Nanobody variants against a carboxyltransferase domain-containing protein

The target is a carboxyltransferase domain-containing protein from Gammaproteobacteria, possibly shown as a single domain.

Target sequence: MSVAANSPLLNVIPGAQIQHFYGRSLFQFFNSTWRLDSRADRMGIRLQGDLLKCHLQSMISEGISLGAVQVPADGQPIVLMNDRQTIGGYPRLGTLTPLACSRLAQCKLSDTARFKAIGLLQAQREYRCFLQRFR

Starting nanobody, numbered sequentially like the target: EVQLVESGGGLVQAGGSLRLSCAASGSITEILLSRWYRQAPGKQRELVASIISGGITNYVDSVKGRFTISRDNAENTLYLQMNSLKPEDTAVYYCWDLILGRRVGEYWGQGTQVTVSS

Here is the predicted structure of the unmutated complex.
């Protein structure tokens, strides 16, 4: 029996569409451990865990950024890892920071991850600290 | 630890107005999302209105144009201005906050009764 060495805590900037989710689902997303599953193939990384519920059935798709956390109708979240891809109509919880996207991209299938909500100011500080490491 | 306390409920005649308040106290870093729910006798609790930290709001269709949700971030107080009240608005109204902390937490108020007489 082995303990997974790769279980990062990934920062997420919550978006305006969190208003469309059940409160319990928002709590569960940010307080649960999620197993990484790439069954959605080249669209992104699907997260195995409790299914998330949304008040809305569908939404009009708009531009979607790398690291967006979308929740399709089946309730299984997916993190967009390919910025040339649009996944139409799904509600979005938020967007991983650039550092969080990099860390997620380094994970292996069946690794686990947890997600932490951060505000815009903290996200800006994280980015500035990241950039300073290359000076 | 965070506590939510509602106030402002009461009895009002149809066509009248009430303003509900929900004061949040405790160690609060940032409120990400606030909502008002209501539960009428014999019915399930339903979402009424929501507001995110950036100020964007959303309302259930039955209250659009009549209710306004707002928040005073300096005082961590959520408001619901209810105008043109109808007997159908009679319910216990609950505030709900999703708050940053060491972990994201969800908090509920105890509820305040709103009764609209015809």
């Amino acid at each position: 029996m082995s303990v997974a060495a790769n279980s990062p805590l990934l920062n997420v900037i919550p978006g305006a569409q969190i208003q469309h989710f059940y409160g319990r689902s928002l709590f569960q997303f940010f307080n649960s451990t999620w197993r990484l599953d790439s069954r959605a193939d080249r669209m992104g990384i699907r997260l195995q865990g409790d299914l998330l519920k949304c008040h809305l059935q569908s939404m009009i798709s708009e531009g979607i950024s790398l690291g967006a956390v979308q929740v399709p109708a089946d309730g299984q979240p997916i993190v967009l890892m390919n910025d040339r891809q649009t996944i139409g109509g799904y509600p979005r919880l938020g967007t991983l920071t650039p550092l969080a996207c990099s860390r997620l991209a380094q994970c292996k299938l069946s690794d686990t991850a947890r997600f932490k909500a951060i505000g815009l100011l903290q996200a800006q500080r994280e980015y500035r600290c990241f950039l300073q490491r290359f000076r | 630890e965070v506590q939510l306390v509602e106030s402002g409920g009461g009895l009002v005649q149809a066509g009248g107005s009430l303003r509900l308040s929900c004061a949040a106290s405790g160690s609060i870093t940032e409120i990400l999302l606030s909502r008002w729910y209501r539960q009428a006798p014999g019915k399930q609790r339903e979402l009424v209105a929501s507001i995110i930290s950036g100020g964007i709001t959303n309302y259930v269709d039955s209250v659009k144009g009549r209710f306004t949700i707002s928040r005073d971030n300096a005082e961590n107080t959520l408001y619901l201005q209810m105008n043109s009240l109808k007997p159908e608005d009679t319910a216990v109204y609950y505030c709900w906050d999703l708050i940053l902390g060491r972990r994201v937490g969800e908090y509920w108020g105890q509820g305040t009764q709103v009764t609209v007489s015809s």

Every structure here, and every gain or loss in binding, is a computational estimate rather than a measurement.

Variant 1. What does T29I do in the nanobody's CDR1 loop, where Thr29 has no lasting contact with the target?

Prediction: Affinity is predicted to increase, and this variant becomes the running best. Ile29 makes no lasting contact either, so the interface offers no direct explanation.

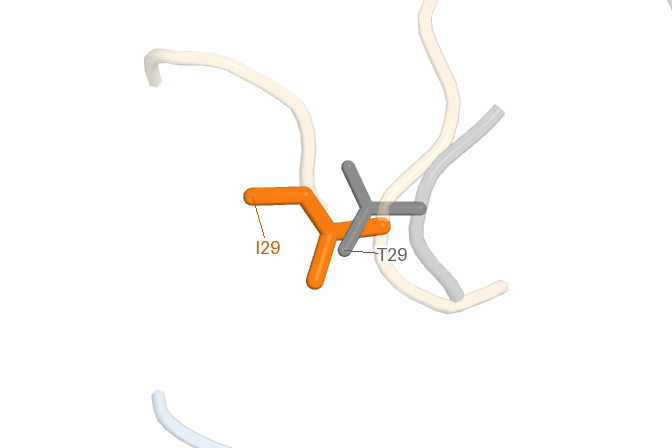
T29I, with the old side chain gray and the new one orange; target residues, blue in these close-ups, are too distant to be drawn. Dashes in these pictures mark polar contacts in a single prediction; only those that persist from model to model count as bonds in the text.

Variant 2. What happens with L98F and R103G in CDR3? Leu98 rests against the target's Leu26, and Arg103 lies near the target's similarly charged Arg114.

Prediction: The pair is computed to be favorable and is carried forward. Phe98 reaches target Leu26, Phe27 and Phe30, while Gly103 has no steady contact. The larger ring probably covers this hydrophobic helical patch more fully, and removing the arginine may relieve repulsion. Their separate contributions are unknown.

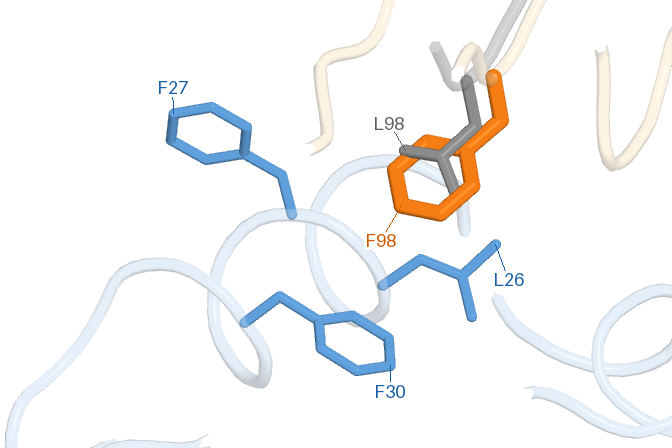
L98F with target Leu26, Phe27 and Phe30.

Variant 3. How do V104A and G105S affect CDR3? Val104 contacts target Phe30 and hydrogen-bonds through its backbone to target Asn31, while Gly105 only grazes target Phe27.

Prediction: This variant is expected to be a stronger binder and becomes the running best. Ala104 keeps both interactions, Ser105 settles against Phe27, and the nanobody's Glu106 gains a contact with target Gly23. Two small side chains may let the loop lie closer along the helix.

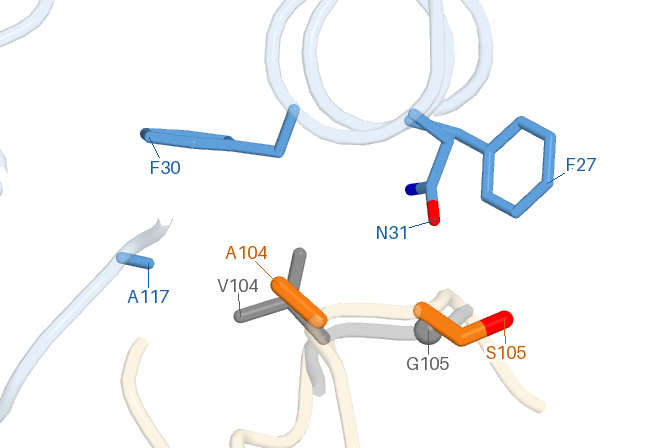
V104A and G105S with target Phe27, Phe30, Asn31 and Ala117.

Variant 4. What follows from F98L with A104I? Phe98 covers target Leu26, Phe27 and Phe30, and Ala104 meets target Phe30 and Asn31.

Prediction: Predicted affinity decreases sharply, and variant 3 remains the running best. No reliable binding arrangement emerges, so new contacts cannot be described. Losing the ring or crowding position 104 could each be responsible.

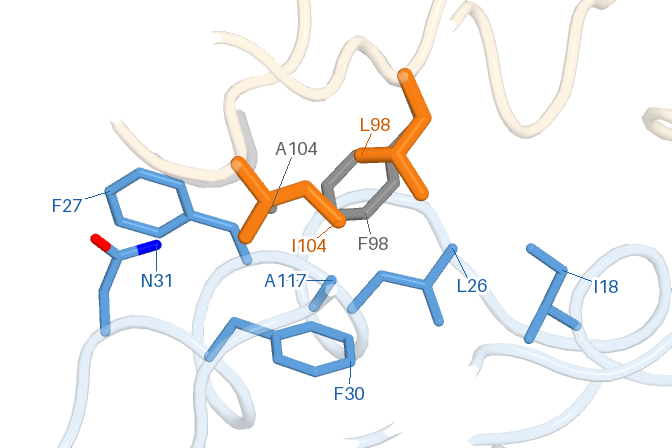
F98L and A104I with target Leu26, Phe27, Phe30 and Asn31.

Variant 5. What is the effect of R35F in CDR1 with I52V in CDR2? Arg35 hydrogen-bonds to the target backbone at Gln19 and Phe21, and Ile52 lies against target Ala16 and Gln19.

Prediction: The mutations are predicted to diminish binding greatly and are not kept. The nanobody's placement becomes uncertain. A phenylalanine side chain cannot donate arginine's hydrogen bonds, and valine has less reach than isoleucine, so both may contribute.

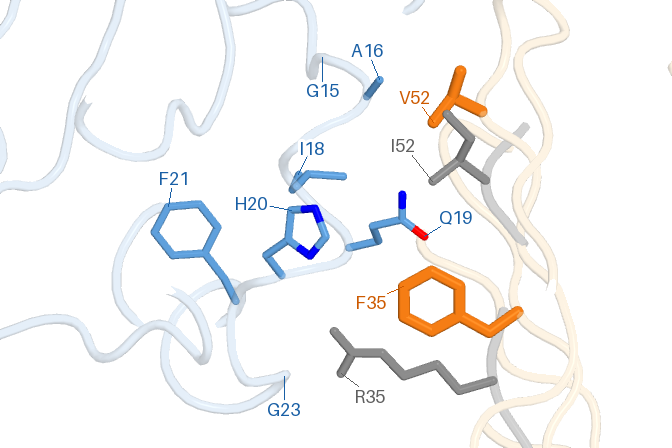
R35F and I52V with target Ala16, Ile18, Gln19 and Phe21.

Variant 6. What does S105I do on its own, given that Ser105 sits against the target's Phe27?

Prediction: It is computed to be strongly unfavorable and is dropped. Ile105 holds no steady contact, and the nanobody's Glu106 loses target Gly23. Although a hydrophobic residue might seem a natural partner for phenylalanine, the branched side chain probably fits poorly and shifts the loop.

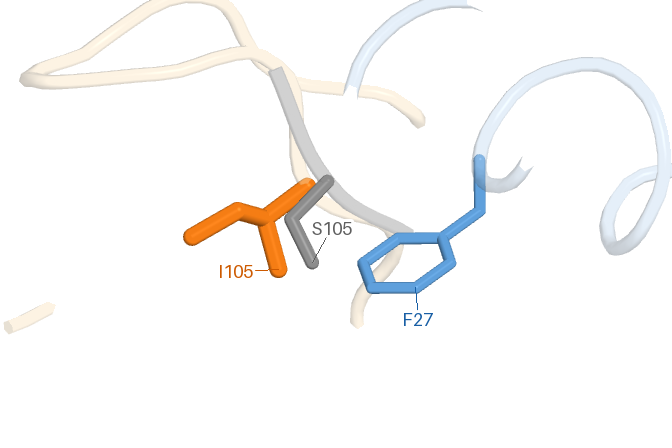
S105I with target Phe27.

Variant 7. What if F98L and S105G restore two starting residues? Phe98 spans target Leu26, Phe27 and Phe30, and Ser105 also touches Phe27.

Prediction: Predicted binding is greatly reduced, with no dependable model of the complex, so the running best stands. The starting nanobody has a defined interface with both of these residues, which suggests that their effect depends on the rest of the loop.

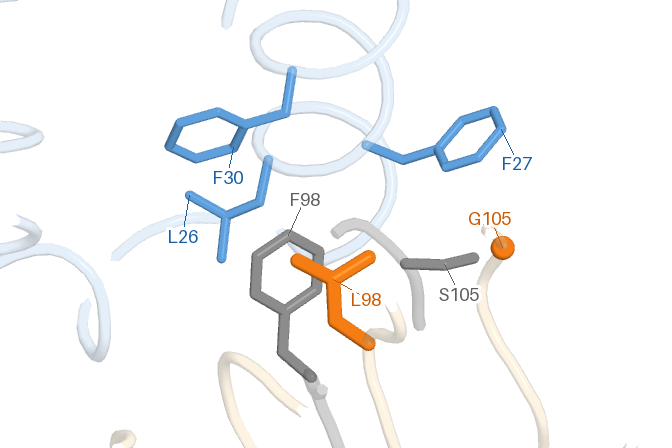
F98L and S105G with target Leu26, Phe27 and Phe30.

Variant 8. How does I52T combine with F98L? Ile52 contacts target Ala16 and Gln19, while Phe98 occupies the target's Leu26, Phe27 and Phe30 patch.

Prediction: A much weaker binder is expected, and neither mutation is kept. Its position on the target is unresolved. Both mutations remove hydrophobic surface, which could loosen two parts of the interface at once.

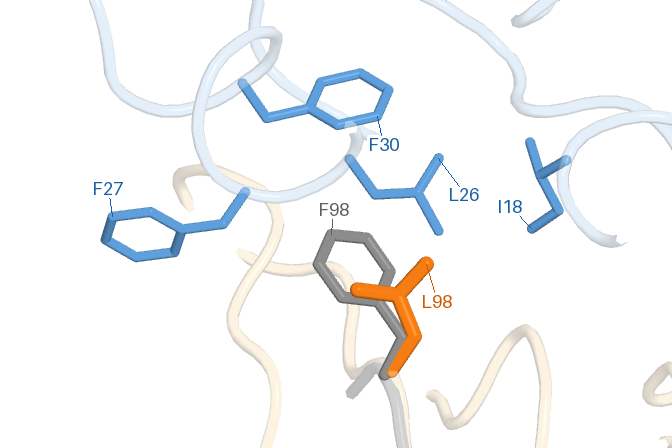
F98L laid onto the earlier design's pose, with target Ile18, Leu26, Phe27 and Phe30.

Variant 9. What comes of E30I with F98L? Glu30 in CDR1 only brushes target Gly119 and Leu120, whereas Phe98 lies on target Leu26, Phe27 and Phe30.

Prediction: There is a large decrease in predicted affinity, and the variant is set aside without a trustworthy structure. If isoleucine gains anything near Leu120, it does not rescue the pair.

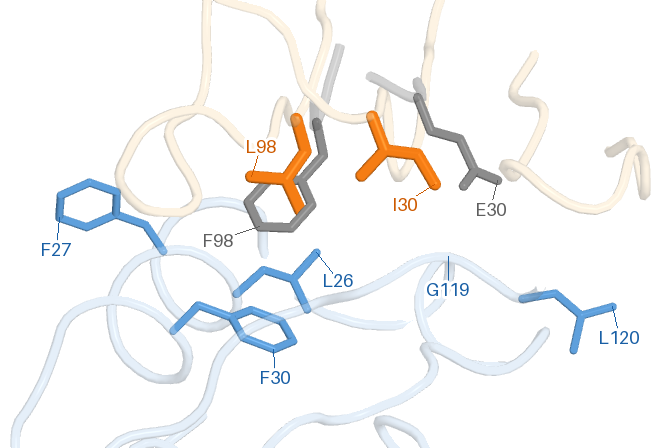
E30I and F98L with target Leu26, Phe27, Phe30, Gly119 and Leu120.

Variant 10. What do R35K and S105R do together? Arg35 bonds to the target backbone at Gln19 and Phe21, and Ser105 contacts target Phe27.

Prediction: The combination is computed to be highly unfavorable and is discarded. Lys35 bonds only to Phe21, Arg105 finds no steady partner, and the nanobody's Phe98 loses Phe27. Like isoleucine, arginine may be too large for position 105, though the lysine could share responsibility.

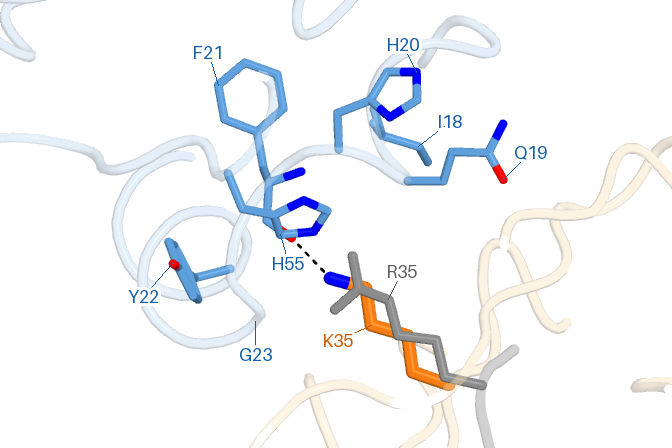
R35K with target Gln19, His20, Phe21 and Tyr22.

Variant 11. What about E30Y with F98I? Glu30 is in faint contact with target Gly119 and Leu120, and Phe98 covers target Leu26, Phe27 and Phe30.

Prediction: Predicted binding is far lower, leaving the running best in place. The complex is too uncertain to assign contacts. Isoleucine may be a poor substitute for a flat ring, but tyrosine's effect cannot be separated out.

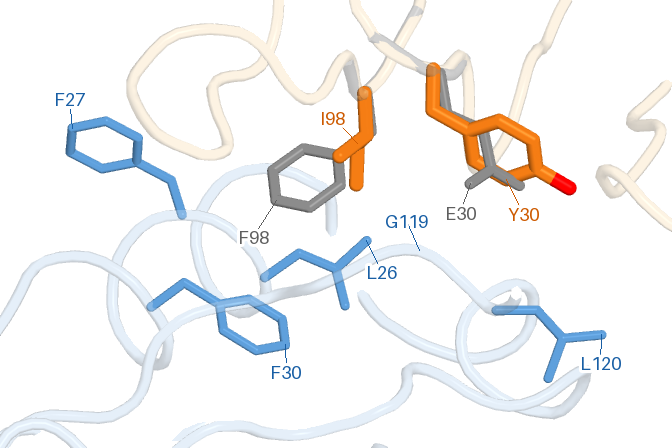
E30Y and F98I laid onto the earlier design's pose, with target Leu26, Phe27, Phe30, Gly119 and Leu120.

Variant 12. How does the nanobody respond to L33N and F98V? Leu33 in CDR1 nestles against target Ile18 and Gln19, and Phe98 against target Leu26, Phe27 and Phe30.

Prediction: These mutations are predicted to diminish binding severely and are rejected. No clear docking emerges. Asparagine is a polar neighbor for Ile18, and valine is probably too short to span the helical patch.

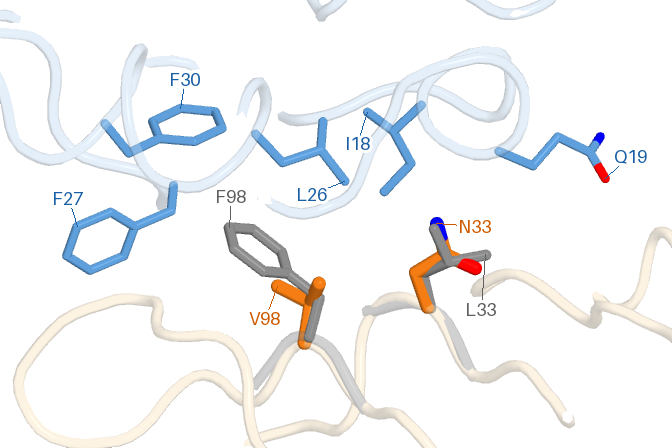
L33N and F98V laid onto the earlier design's pose, with target Ile18, Gln19, Leu26, Phe27 and Phe30.

Variant 13. What results from I31Y with F98L? Ile31 in CDR1 has no regular target contact, while Phe98 meets target Leu26, Phe27 and Phe30.

Prediction: This is expected to be a far weaker binder, with no settled placement, and it is not kept. The recurring loss of Phe98 is the likelier cause, although Tyr31 could disturb CDR1.

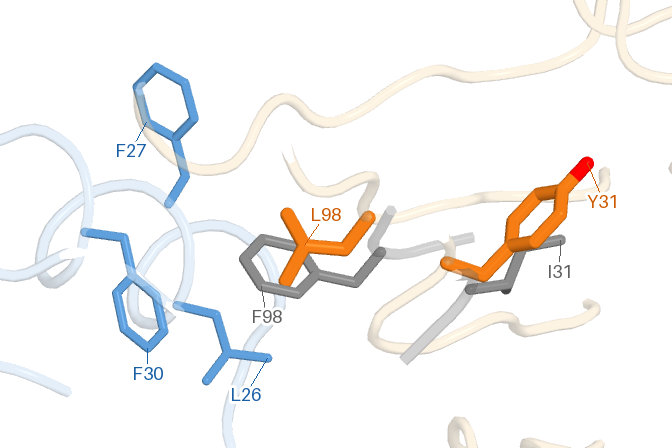
I31Y and F98L with target Leu26, Phe27 and Phe30.

Variant 14. What happens with F98R and E106L in CDR3? Phe98 contacts target Leu26, Phe27 and Phe30, and Glu106 lies against target Gly23.

Prediction: Predicted affinity decreases steeply, and the running best is retained. The bound arrangement is unclear. Placing a charge on a hydrophobic patch is plausibly costly, while Leu106's role remains unknown.

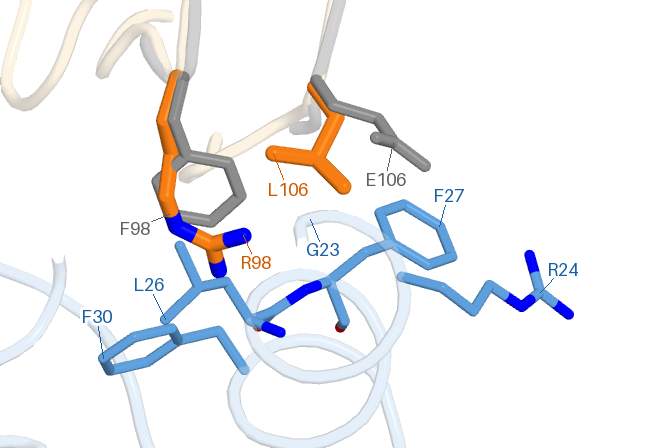
F98R and E106L laid onto the earlier design's pose, with target Gly23, Arg24, Leu26, Phe27 and Phe30.

Variant 15. What do L33F and I56Y bring? Leu33 contacts target Ile18 and Gln19, and Ile56 in CDR2 skims target Ala16 and Gln19.

Prediction: The pair is computed to be very unfavorable and is abandoned. No convincing complex forms in the model, even with Phe98 present. Either new ring might crowd the area around Gln19.

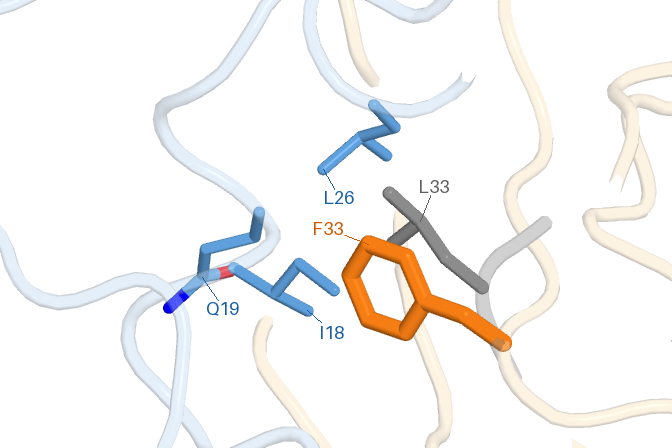
L33F with target Ile18, Gln19 and Leu26.

Variant 16. What does L33V do alone, where Leu33 rests on the target's Ile18 and Gln19?

Prediction: Predicted binding is reduced, so leucine stays. Val33 touches the same two residues, and the contacts alone do not explain the decrease. The shorter side chain may fill the space less snugly.

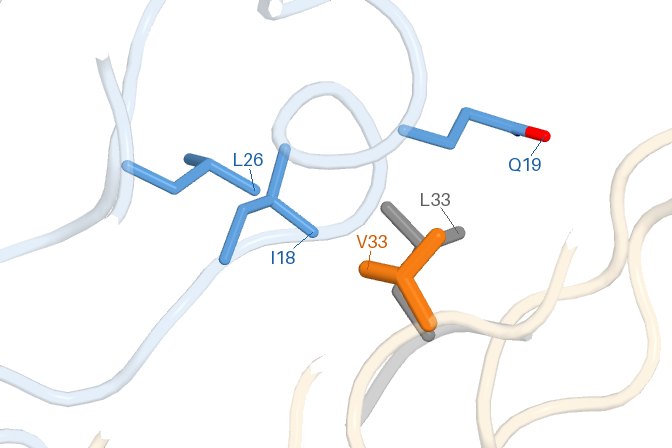
L33V with target Ile18, Gln19 and Leu26.

Variant 17. What does R35K do alone, where Arg35 hydrogen-bonds to the target backbone at Gln19 and Phe21?

Prediction: A weaker binder is expected, so arginine stays. Lys35 keeps both hydrogen bonds, but the nanobody's Leu32, Leu100 and Ala104 lose their packing against target Pro14, Ala117 and Phe30, respectively. Arginine's longer reach and flat tip may position the whole nanobody in a way that charge alone cannot.

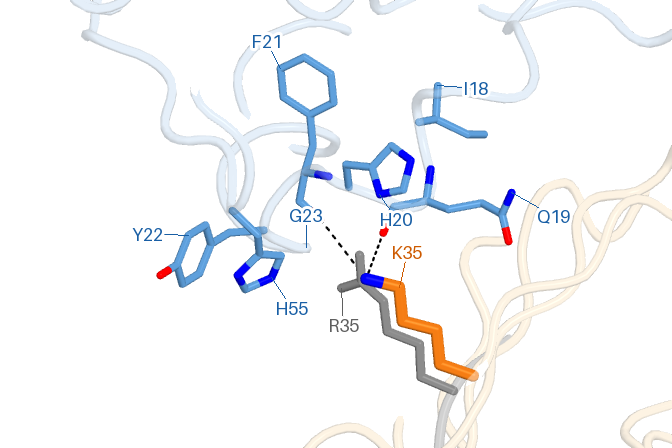
R35K with target Ile18, Gln19, Phe21 and Gly23.

Variant 18. How do R35P and A104L fare? Arg35 bonds to the backbone of target Gln19 and Phe21, while Ala104 touches target Phe30 and bonds through its backbone to Asn31.

Prediction: Predicted affinity decreases greatly, no reliable placement is found, and the mutations are not kept. Proline cannot supply arginine's hydrogen bonds and may distort the nanobody's backbone, while leucine may crowd Phe30.

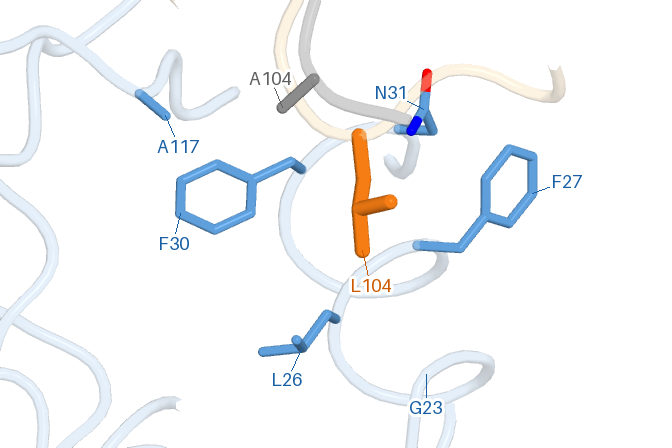
A104L with target Leu26, Phe27, Phe30 and Asn31.

The overall best is variant 3, carrying T29I, L98F, R103G, V104A and G105S. It is expected to be a much stronger binder than the starting nanobody, and its interface is modelled with moderate confidence.

Final sequence: EVQLVESGGGLVQAGGSLRLSCAASGSIIEILLSRWYRQAPGKQRELVASIISGGITNYVDSVKGRFTISRDNAENTLYLQMNSLKPEDTAVYYCWDFILGRGASEYWGQGTQVTVSS

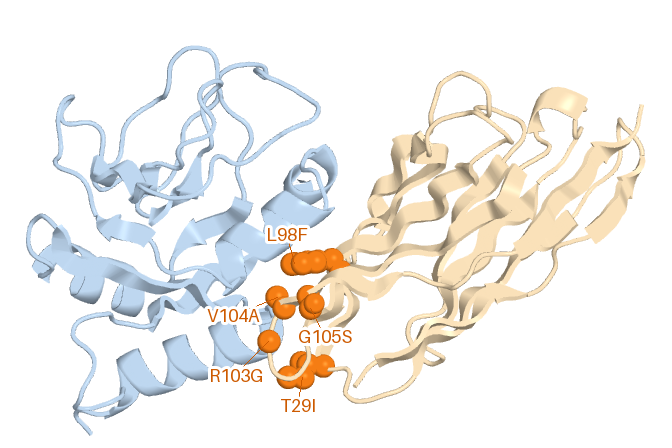
The final complex, with the target pale blue, the nanobody pale orange and side chains that differ from the start as orange spheres.

The predictions favor an aromatic ring at nanobody position 98, covering target Leu26, Phe27 and Phe30. Every replacement of Phe98 accompanies a large predicted loss, though always alongside another mutation. They also favor Arg35 for bonding to the target backbone at Gln19 and Phe21, Leu33 against target Ile18 and Gln19, and small residues at 104 and 105 beside target Phe30 and Phe27. Ile29 is favored without an evident contact.

Further packing comes from the nanobody's Leu32 on target Pro14, Ile52 on Ala16 and Gln19, Trp96 and Glu106 on Gly23, and Leu100 on Ala117 and Ile118, none of them tested individually. The predictions argue against bulk at 105 and against even conservative swaps at 33 and 35. More tentatively, they suggest avoiding large side chains at 104, positive charge near target Arg114, and smaller or charged residues at 98.